User: What chemical problem does this site on arsenate reductase from Flavobacteriaceae pose for a binder?

Expert: It mixes greasy side chains with glutamates and loop backbone, so a partner must cover nonpolar surface while satisfying nearby charges and hydrogen bonds. All structures and binding outcomes here come from computation, not measurement.

User: Here are the sequences.

Target: MIVIYHNPDSKNSNSCLEILETSKHDTQKIKYQDKPLDAIKLQKIINILKISPLEIIRTNEPLWKEKFEHLIKSGVEFTDQEYIEIMIEHQELIERPIVINGQKAVIGKQSKKIFEISS

Starting minibinder: MSRMARLVLRFDRIKRMIREGEYGDLQAELMFRSAQRAKAKLERMIANGPSPEDAGGAVALAERVFARLEDHMEEGERYFAELRRRRARQ

Predicted structure:
């Protein structure tokens, strides 16, 4: 079963969802407004993706620029867990789509690699 | 008193202010955690002497982080003081 965490307002997320809907794989669709990611689930996703939590954050979002960008530029350092806390509090900061098939995942622009995880 | 020791005392004052105030936002809490890590590094340097990696950077970082946290708390105090004045006039 393939799980997709999608944002209906994102063209990348909608394009990815359309590809999955035409595939023969069973797909669970999760809108972040209906079922926000929790810390345990997000940590698992990050572990599968093998990237830092900061790479998942949509740093072009006004909320990020308003509340967090200047702190990082001034030298404040956040731990990986603290970045996760920020994303859990502010779900709109989490890059989507996130597509998971077992121990494989793709995110954002990498959703074009969806065929690499569907087997 | 050394510069590092003064910074440790400065953080202890910030910590007391936080216990007396309310921090309802994640931003303030994360800034405080970052400041705690900066203070802990200063304490290790006081106890053990600085390593080459520590020289010149840890003190400046602590100063920036503590100043940012103090500014954030001061902004919050002004906001709540204004709310109290408005309610008192009602």
């Amino acid at each position: 079963m393939i799980v997709i965490y999608h944002n209906p307002d994102s063209k990348n997320s909608n394009s990815c969802l359309e590809i999955l809907e035409t595939s023969k794989h069973d797909t669970q669709k999760i809108k972040y407004q209906d079922k926000p990611l929790d810390a345990i689930k997000l940590q698992k996703i990050i572990n599968i993706l093998k990237i830092s939590p900061l790479e998942i954050i949509r740093t072009n979002e006004p909320l990020w620029k308003e509340k967090f960008e200047h702190l990082i530029k001034s030298g404040v350092e956040f731990t990986d867990q603290e970045y996760i806390e920020i994303m859990i509090e502010h779900q709109e900061l989490i890059e989507r789509p996130i597509v998971i098939n077992g121990q494989k995942a793709v995110i954002g622009k990498q959703s074009k690699k969806i065929f690499e995880i569907s087997s | 008193m050394s510069r590092m020791a003064r910074l440790v005392l400065r953080f202890d004052r910030i910590k007391r202010m936080i216990r007396e105030g309310e921090y309802g936002d994640l931003q303030a809490e994360l800034m405080f955690r970052s400041a705690q890590r900066a203070k802990a590094k200063l304490e290790r340097m006081i106890a053990n002497g600085p390593s080459p990696e520590d020289a010149g950077g840890a003190v400046a970082l602590a100063e920036r982080v503590f100043a940012r946290l103090e500014d954030h708390m001061e902004e919050g105090e002004r906001y709540f003081a204004e709310l109290r004045r408005r309610r008192a006039r009602q």

The start is the first incumbent, and replacements are always in the binder. What about L26→V, R33→Y and R64→A?

Expert: In helix 2, L26 rests against target I86 and E89, and R33 forms salt bridges with E82 and E85. In helix 3, R64 hydrogen-bonds to the target's S74 backbone. Predicted binding is greatly reduced, with no reliable pose. Losing charge pairing and nonpolar reach could both contribute.

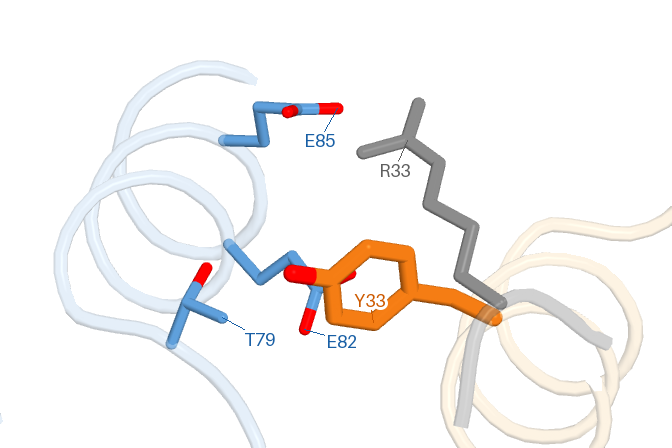
R33→Y overlaid on the earlier pose near target T79, E82 and E85, with the old side chain gray, the new orange and the target blue. The close-ups each come from a single predicted structure, whose polar contacts are dashed; the discussion ignores those that don't recur across predictions.

User: And L26→F with A81→R?

Expert: L26 touches target I86 and E89, while A81 in helix 3 has no steady contact. Predicted binding is improved, making this the incumbent. F26 additionally reaches E85, and R81 stays unengaged. The broader ring probably covers more surface, though its effect is not isolated.

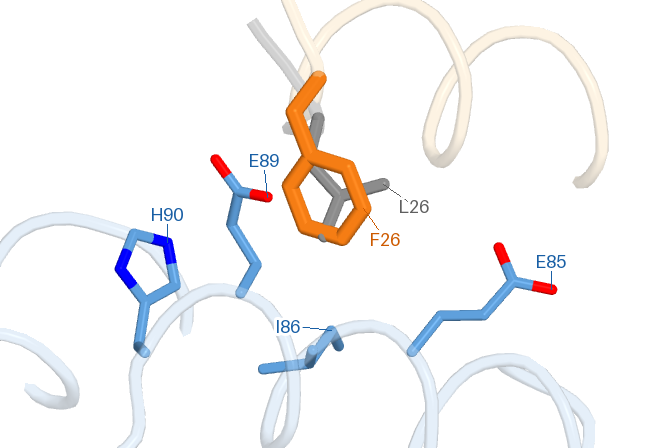
L26→F beside target E85, I86, E89 and H90.

User: How do F26→N and R64→E fare?

Expert: F26 lies across target E85, I86 and E89, and R64 bonds to the S74 backbone. The candidate comes out far behind in the prediction, its placement uncertain. Small, polar asparagine likely covers I86 poorly, and glutamate cannot donate arginine's hydrogen bond.

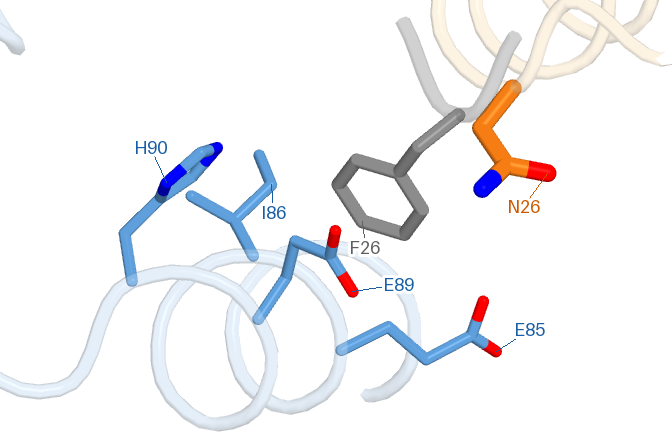
F26→N overlaid on the earlier pose near target E85, I86, E89 and H90.

User: What about Q27→E and R37→N?

Expert: Both sit in helix 2. Q27 bonds to the target's K67 backbone, and R37 bonds to the E77 backbone while pairing with E82. Predicted binding is sharply reduced, and no dependable pose emerges. Plausibly, glutamate lacks the needed hydrogen-bond donor, and asparagine lacks arginine's reach and charge.

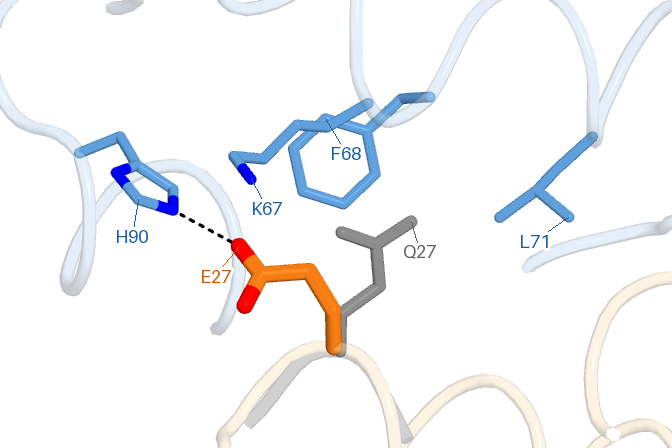
Q27→E near target K67, F68, L71 and H90.

User: Suppose F26→W comes with R33→K?

Expert: F26 covers target I86 and nearby glutamates, and R33 bridges E82 and E85. This candidate is predicted to bind far more weakly, without settling into a clear position. Tryptophan may be too bulky, and lysine keeps the charge but lacks arginine's forked hydrogen-bonding tip.

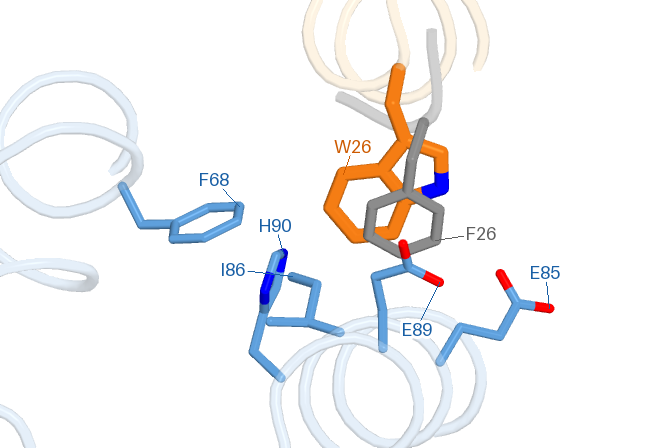
F26→W near target F68, E85, I86, E89 and H90.

User: What happens with M1→P and G76→L?

Expert: Neither binder M1, at the chain's start, nor G76, in helix 3, steadily touches the target. The candidate comes out ahead in the prediction and becomes the incumbent. The new residues make no steady contacts either, so the interface offers no explanation. Leucine favors helices more than glycine does, which might steady the fold.

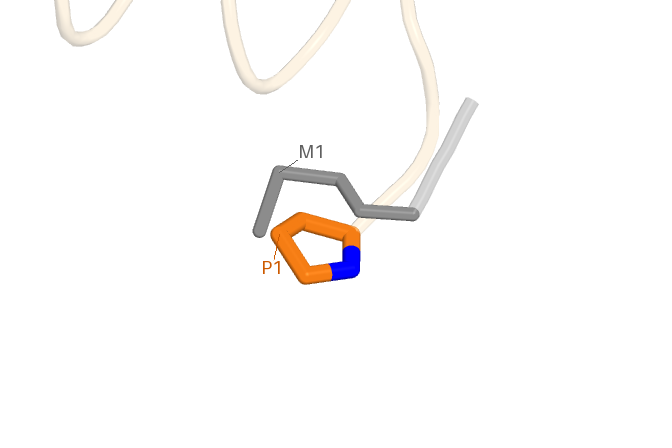
M1→P, with no target residue close enough to draw.

User: And F26→I, R37→H and R64→S?

Expert: F26 meets target E85, I86 and E89, R37 holds E77 and E82, and R64 reaches S74. Predicted binding is much reduced, and the pose is unresolved. Isoleucine lacks the flat ring, while histidine and serine are shorter than arginine and largely uncharged. Any of these could matter.

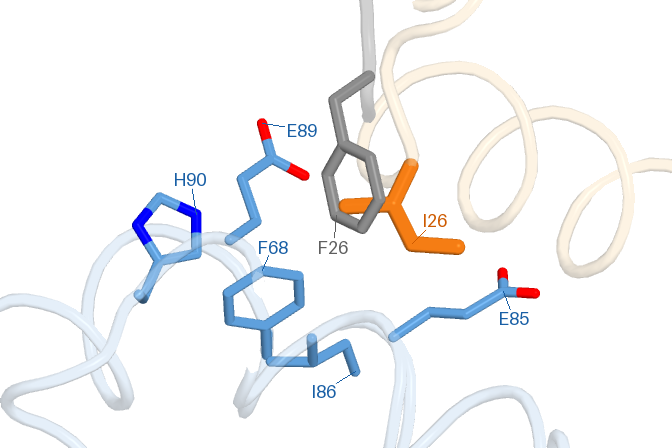
F26→I near target F68, E85, I86, E89 and H90.

User: How about L42→V, L69→H and E70→A?

Expert: Binder L42 in helix 2, and L69 and E70 in helix 3, lack steady target contacts. The candidate is predicted to bind more tightly and takes over as incumbent. The new residues stay off the interface, but in helix 1, R10 now touches target G75 and pairs with E77, and R13 meets S74. Binder R64 loses its bond to S74, and R68 its contact with L71. The binder may have shifted to favor helix 1, though no single replacement can be credited.

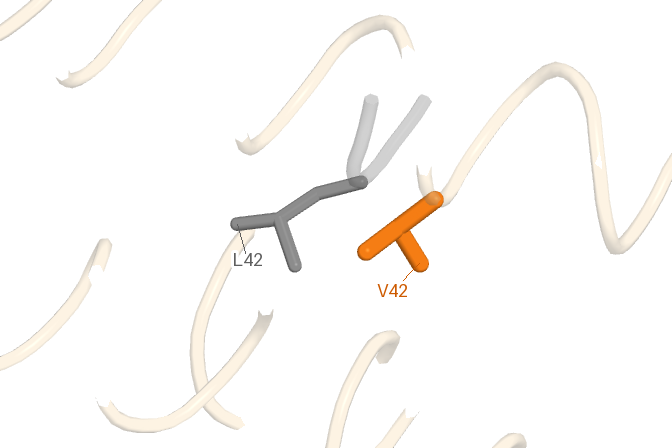
L42→V, with no target residue near enough to show.

User: What do F26→Y and R33→K do?

Expert: F26 now touches target F68 as well as E85, I86 and E89, and R33 bridges E82 and E85. In the prediction, this candidate falls far behind. Y26 hydrogen-bonds to the I86 backbone and keeps only that neighbor, while K33 merely grazes E82. One new bond apparently cannot repay the lost packing and salt bridges.

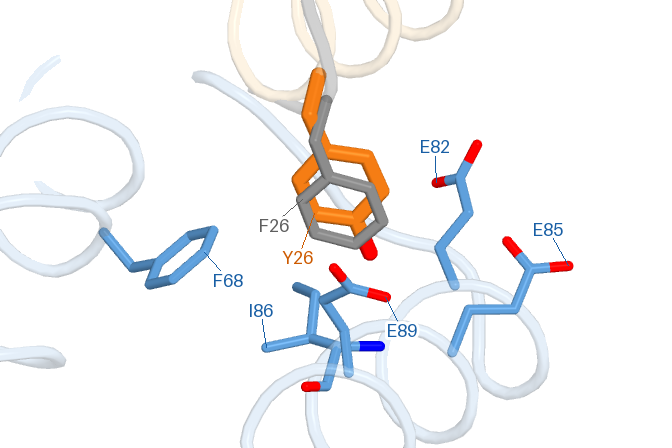
F26→Y beside target F68, E82, E85, I86 and E89.

User: Consider Y23→F, Q27→P and M31→L.

Expert: Binder Y23, in a loop, and M31, in helix 2, both touch target L71. Q27 bonds to the K67 backbone and leans on K67 and F68. Predicted binding is reduced substantially. F23 and L31 keep L71, and L31 and binder M17 gain V76. However, P27 has no steady contact, and binder R10 and R13 lose G75 and S74, respectively. Proline is the likeliest cause, since it donates no hydrogen bond and can distort helices.

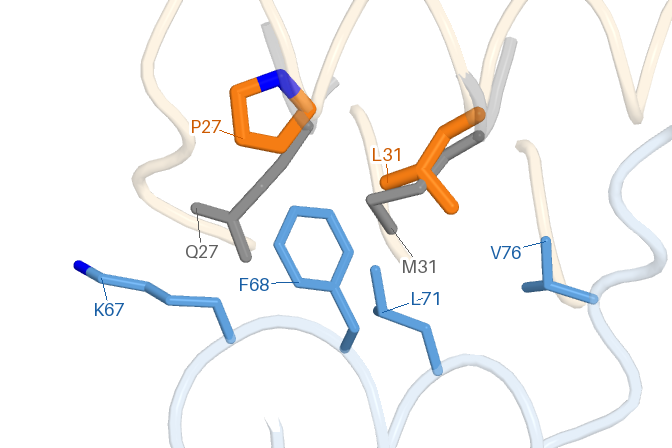
M31→L and Q27→P near target K67, F68, L71 and V76.

User: What about R13→W, F26→R and R37→K?

Expert: R13 touches target S74, F26 covers the patch around I86, and R37 engages E77, T79 and E82. Far weaker binding is predicted, with no trustworthy pose. Despite nearby glutamates, arginine may suit that greasy patch poorly, and lysine may not sustain R37's several bonds. Tryptophan's part is unclear.

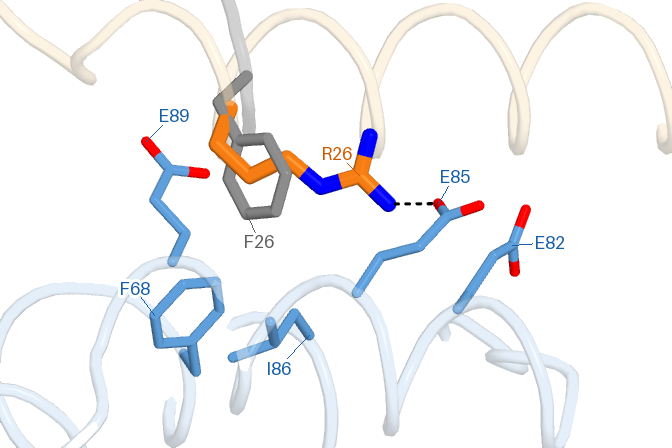
F26→R near target F68, E82, E85, I86 and E89.

User: And I14→Y with F26→H?

Expert: I14 in helix 1 rests on target V76, and F26 spans F68, E85, I86 and E89. The candidate comes out well behind in the prediction. Y14 bonds to the backbone of G75, V76 and E77, H26 to E89, and binder Y23 to H70. Yet H26 loses F68 and I86, while binder R10 loses G75 and R37 loses T79. The added polar bonds seemingly fail to replace nonpolar packing.

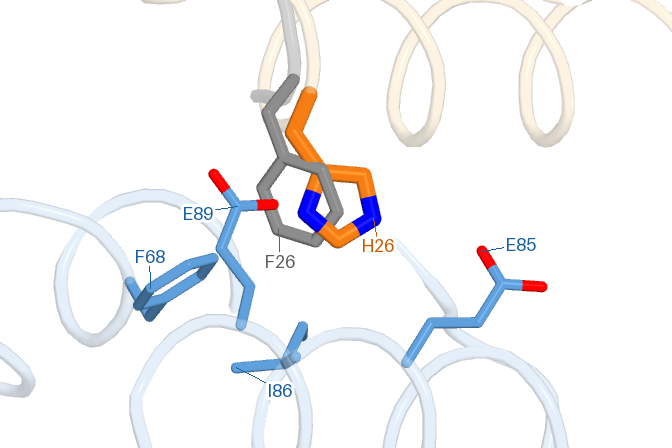
F26→H beside target F68, E85, I86 and E89.

User: How do R13→T and R37→G compare?

Expert: R13 lies against target S74, and R37 ties E77 and T79 to E82. Predicted binding is heavily reduced, leaving the placement in doubt. Glycine removes the salt-bridging side chain and may loosen helix 2, while threonine may fall short of S74.

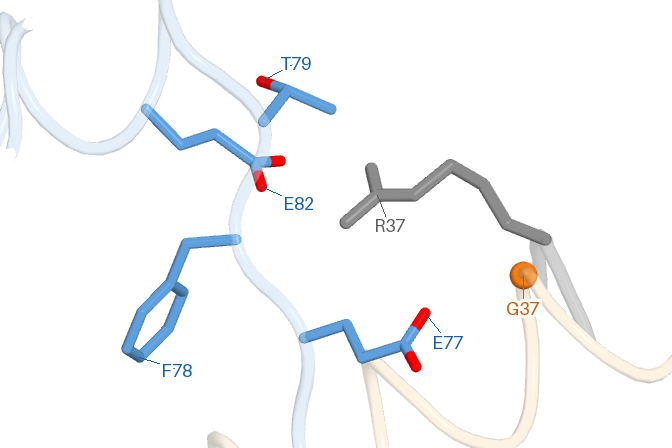
R37→G overlaid on the earlier pose near target E77, F78, T79 and E82.

User: What about P52→G and H72→F?

Expert: Both lie in binder helix 3, without steady target contact. Predicted binding is essentially unchanged, so the incumbent stays. Neither new residue engages the target, which probably explains the tolerance.

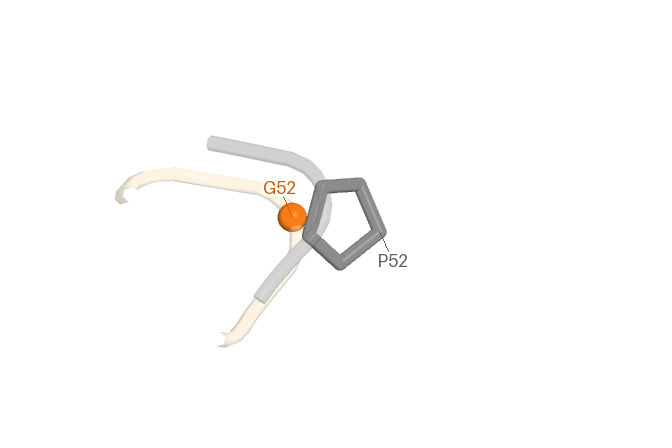
P52→G, with no target residue within drawing range.

User: And R68→E, H69→D and H72→F?

Expert: None of these helix 3 residues steadily touches the incumbent's target. The candidate comes out about level in the prediction and is not carried forward. The replacements also stay clear, suggesting that negative charge is tolerated away from the interface.

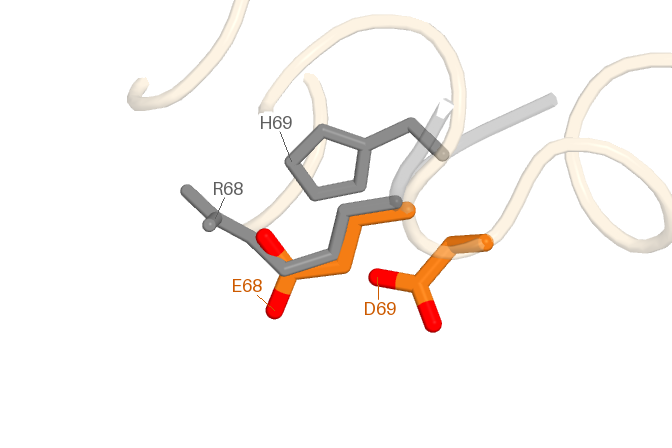
R68→E and H69→D, with no target residue close enough to draw.

User: What happens with R10→Q, L30→A and S34→D?

Expert: R10 touches target G75 and pairs with E77. In helix 2, L30 nestles against F78, E82 and I86, and S34 bonds to the E77 backbone. The candidate is predicted to bind much more weakly, with no convincing pose. Glutamine forfeits the charge, alanine may leave a cavity, and aspartate likely repels nearby glutamates.

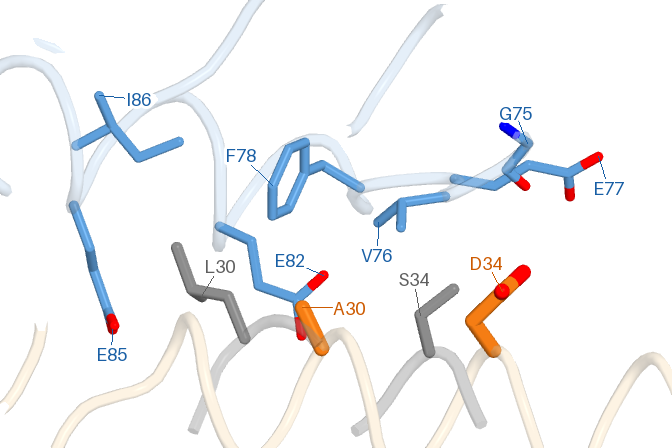
L30→A and S34→D near target G75, V76, E77, F78, E82, E85 and I86.

User: And Q27→R with R33→D?

Expert: Q27 contacts target K67 and F68, and R33 pairs with E82 and E85. Predicted binding is severely reduced, and the binder finds no definite position. Both replacements put like charges together, arginine near K67 and aspartate near the glutamates, so repulsion is plausible.

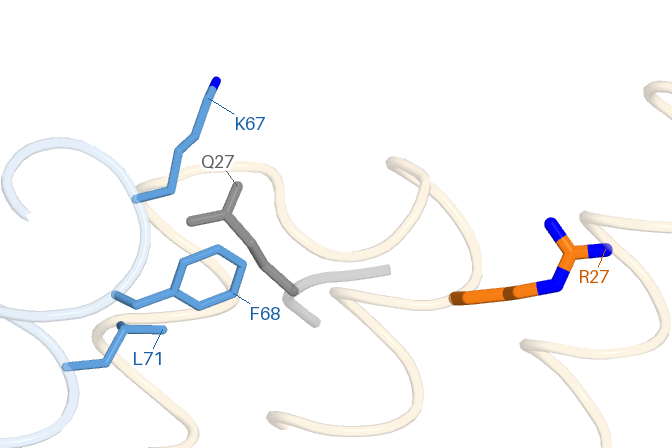
Q27→R overlaid on the earlier pose near target K67, F68 and L71.

User: Which design is best overall?

Expert: The incumbent carrying M1→P, L26→F, L42→V, L69→H, E70→A, G76→L and A81→R. It comes out far ahead of the start in the prediction, with a confidently modelled interface.

Its sequence: PSRMARLVLRFDRIKRMIREGEYGDFQAELMFRSAQRAKAKVERMIANGPSPEDAGGAVALAERVFARHADHMEELERYFRELRRRRARQ

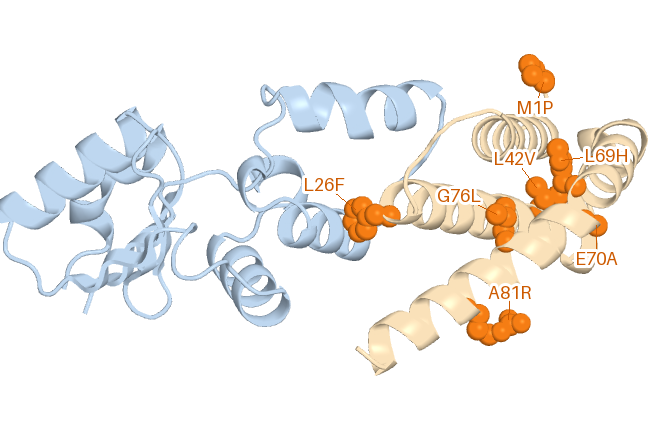
The final complex, target pale blue and binder pale orange, with side chains that differ from the start as orange spheres.

User: What does this target want from a binder?

Expert: The predictions favor nonpolar packing flanked by arginines, although replacements came in groups, so individual roles are inferred. Binder position 26 appears to suit phenylalanine, against target F68 and I86, with L30 covering F78 and I86. Binder Y23 and M31 cover target L71, while I14, M17 and R13 meet V76 and S74. Arginines at 10, 33 and 37 pair with target E77, E82 and E85, and neutral donors Q27 and S34 bond to the backbone of K67 and E77.

The predictions argue against shrinking, enlarging or adding polarity to F26, substituting even lysine for R33 or R37, placing charge or proline at 27, and bringing acids near the target's glutamates. Positions off the interface appear more forgiving and may help indirectly.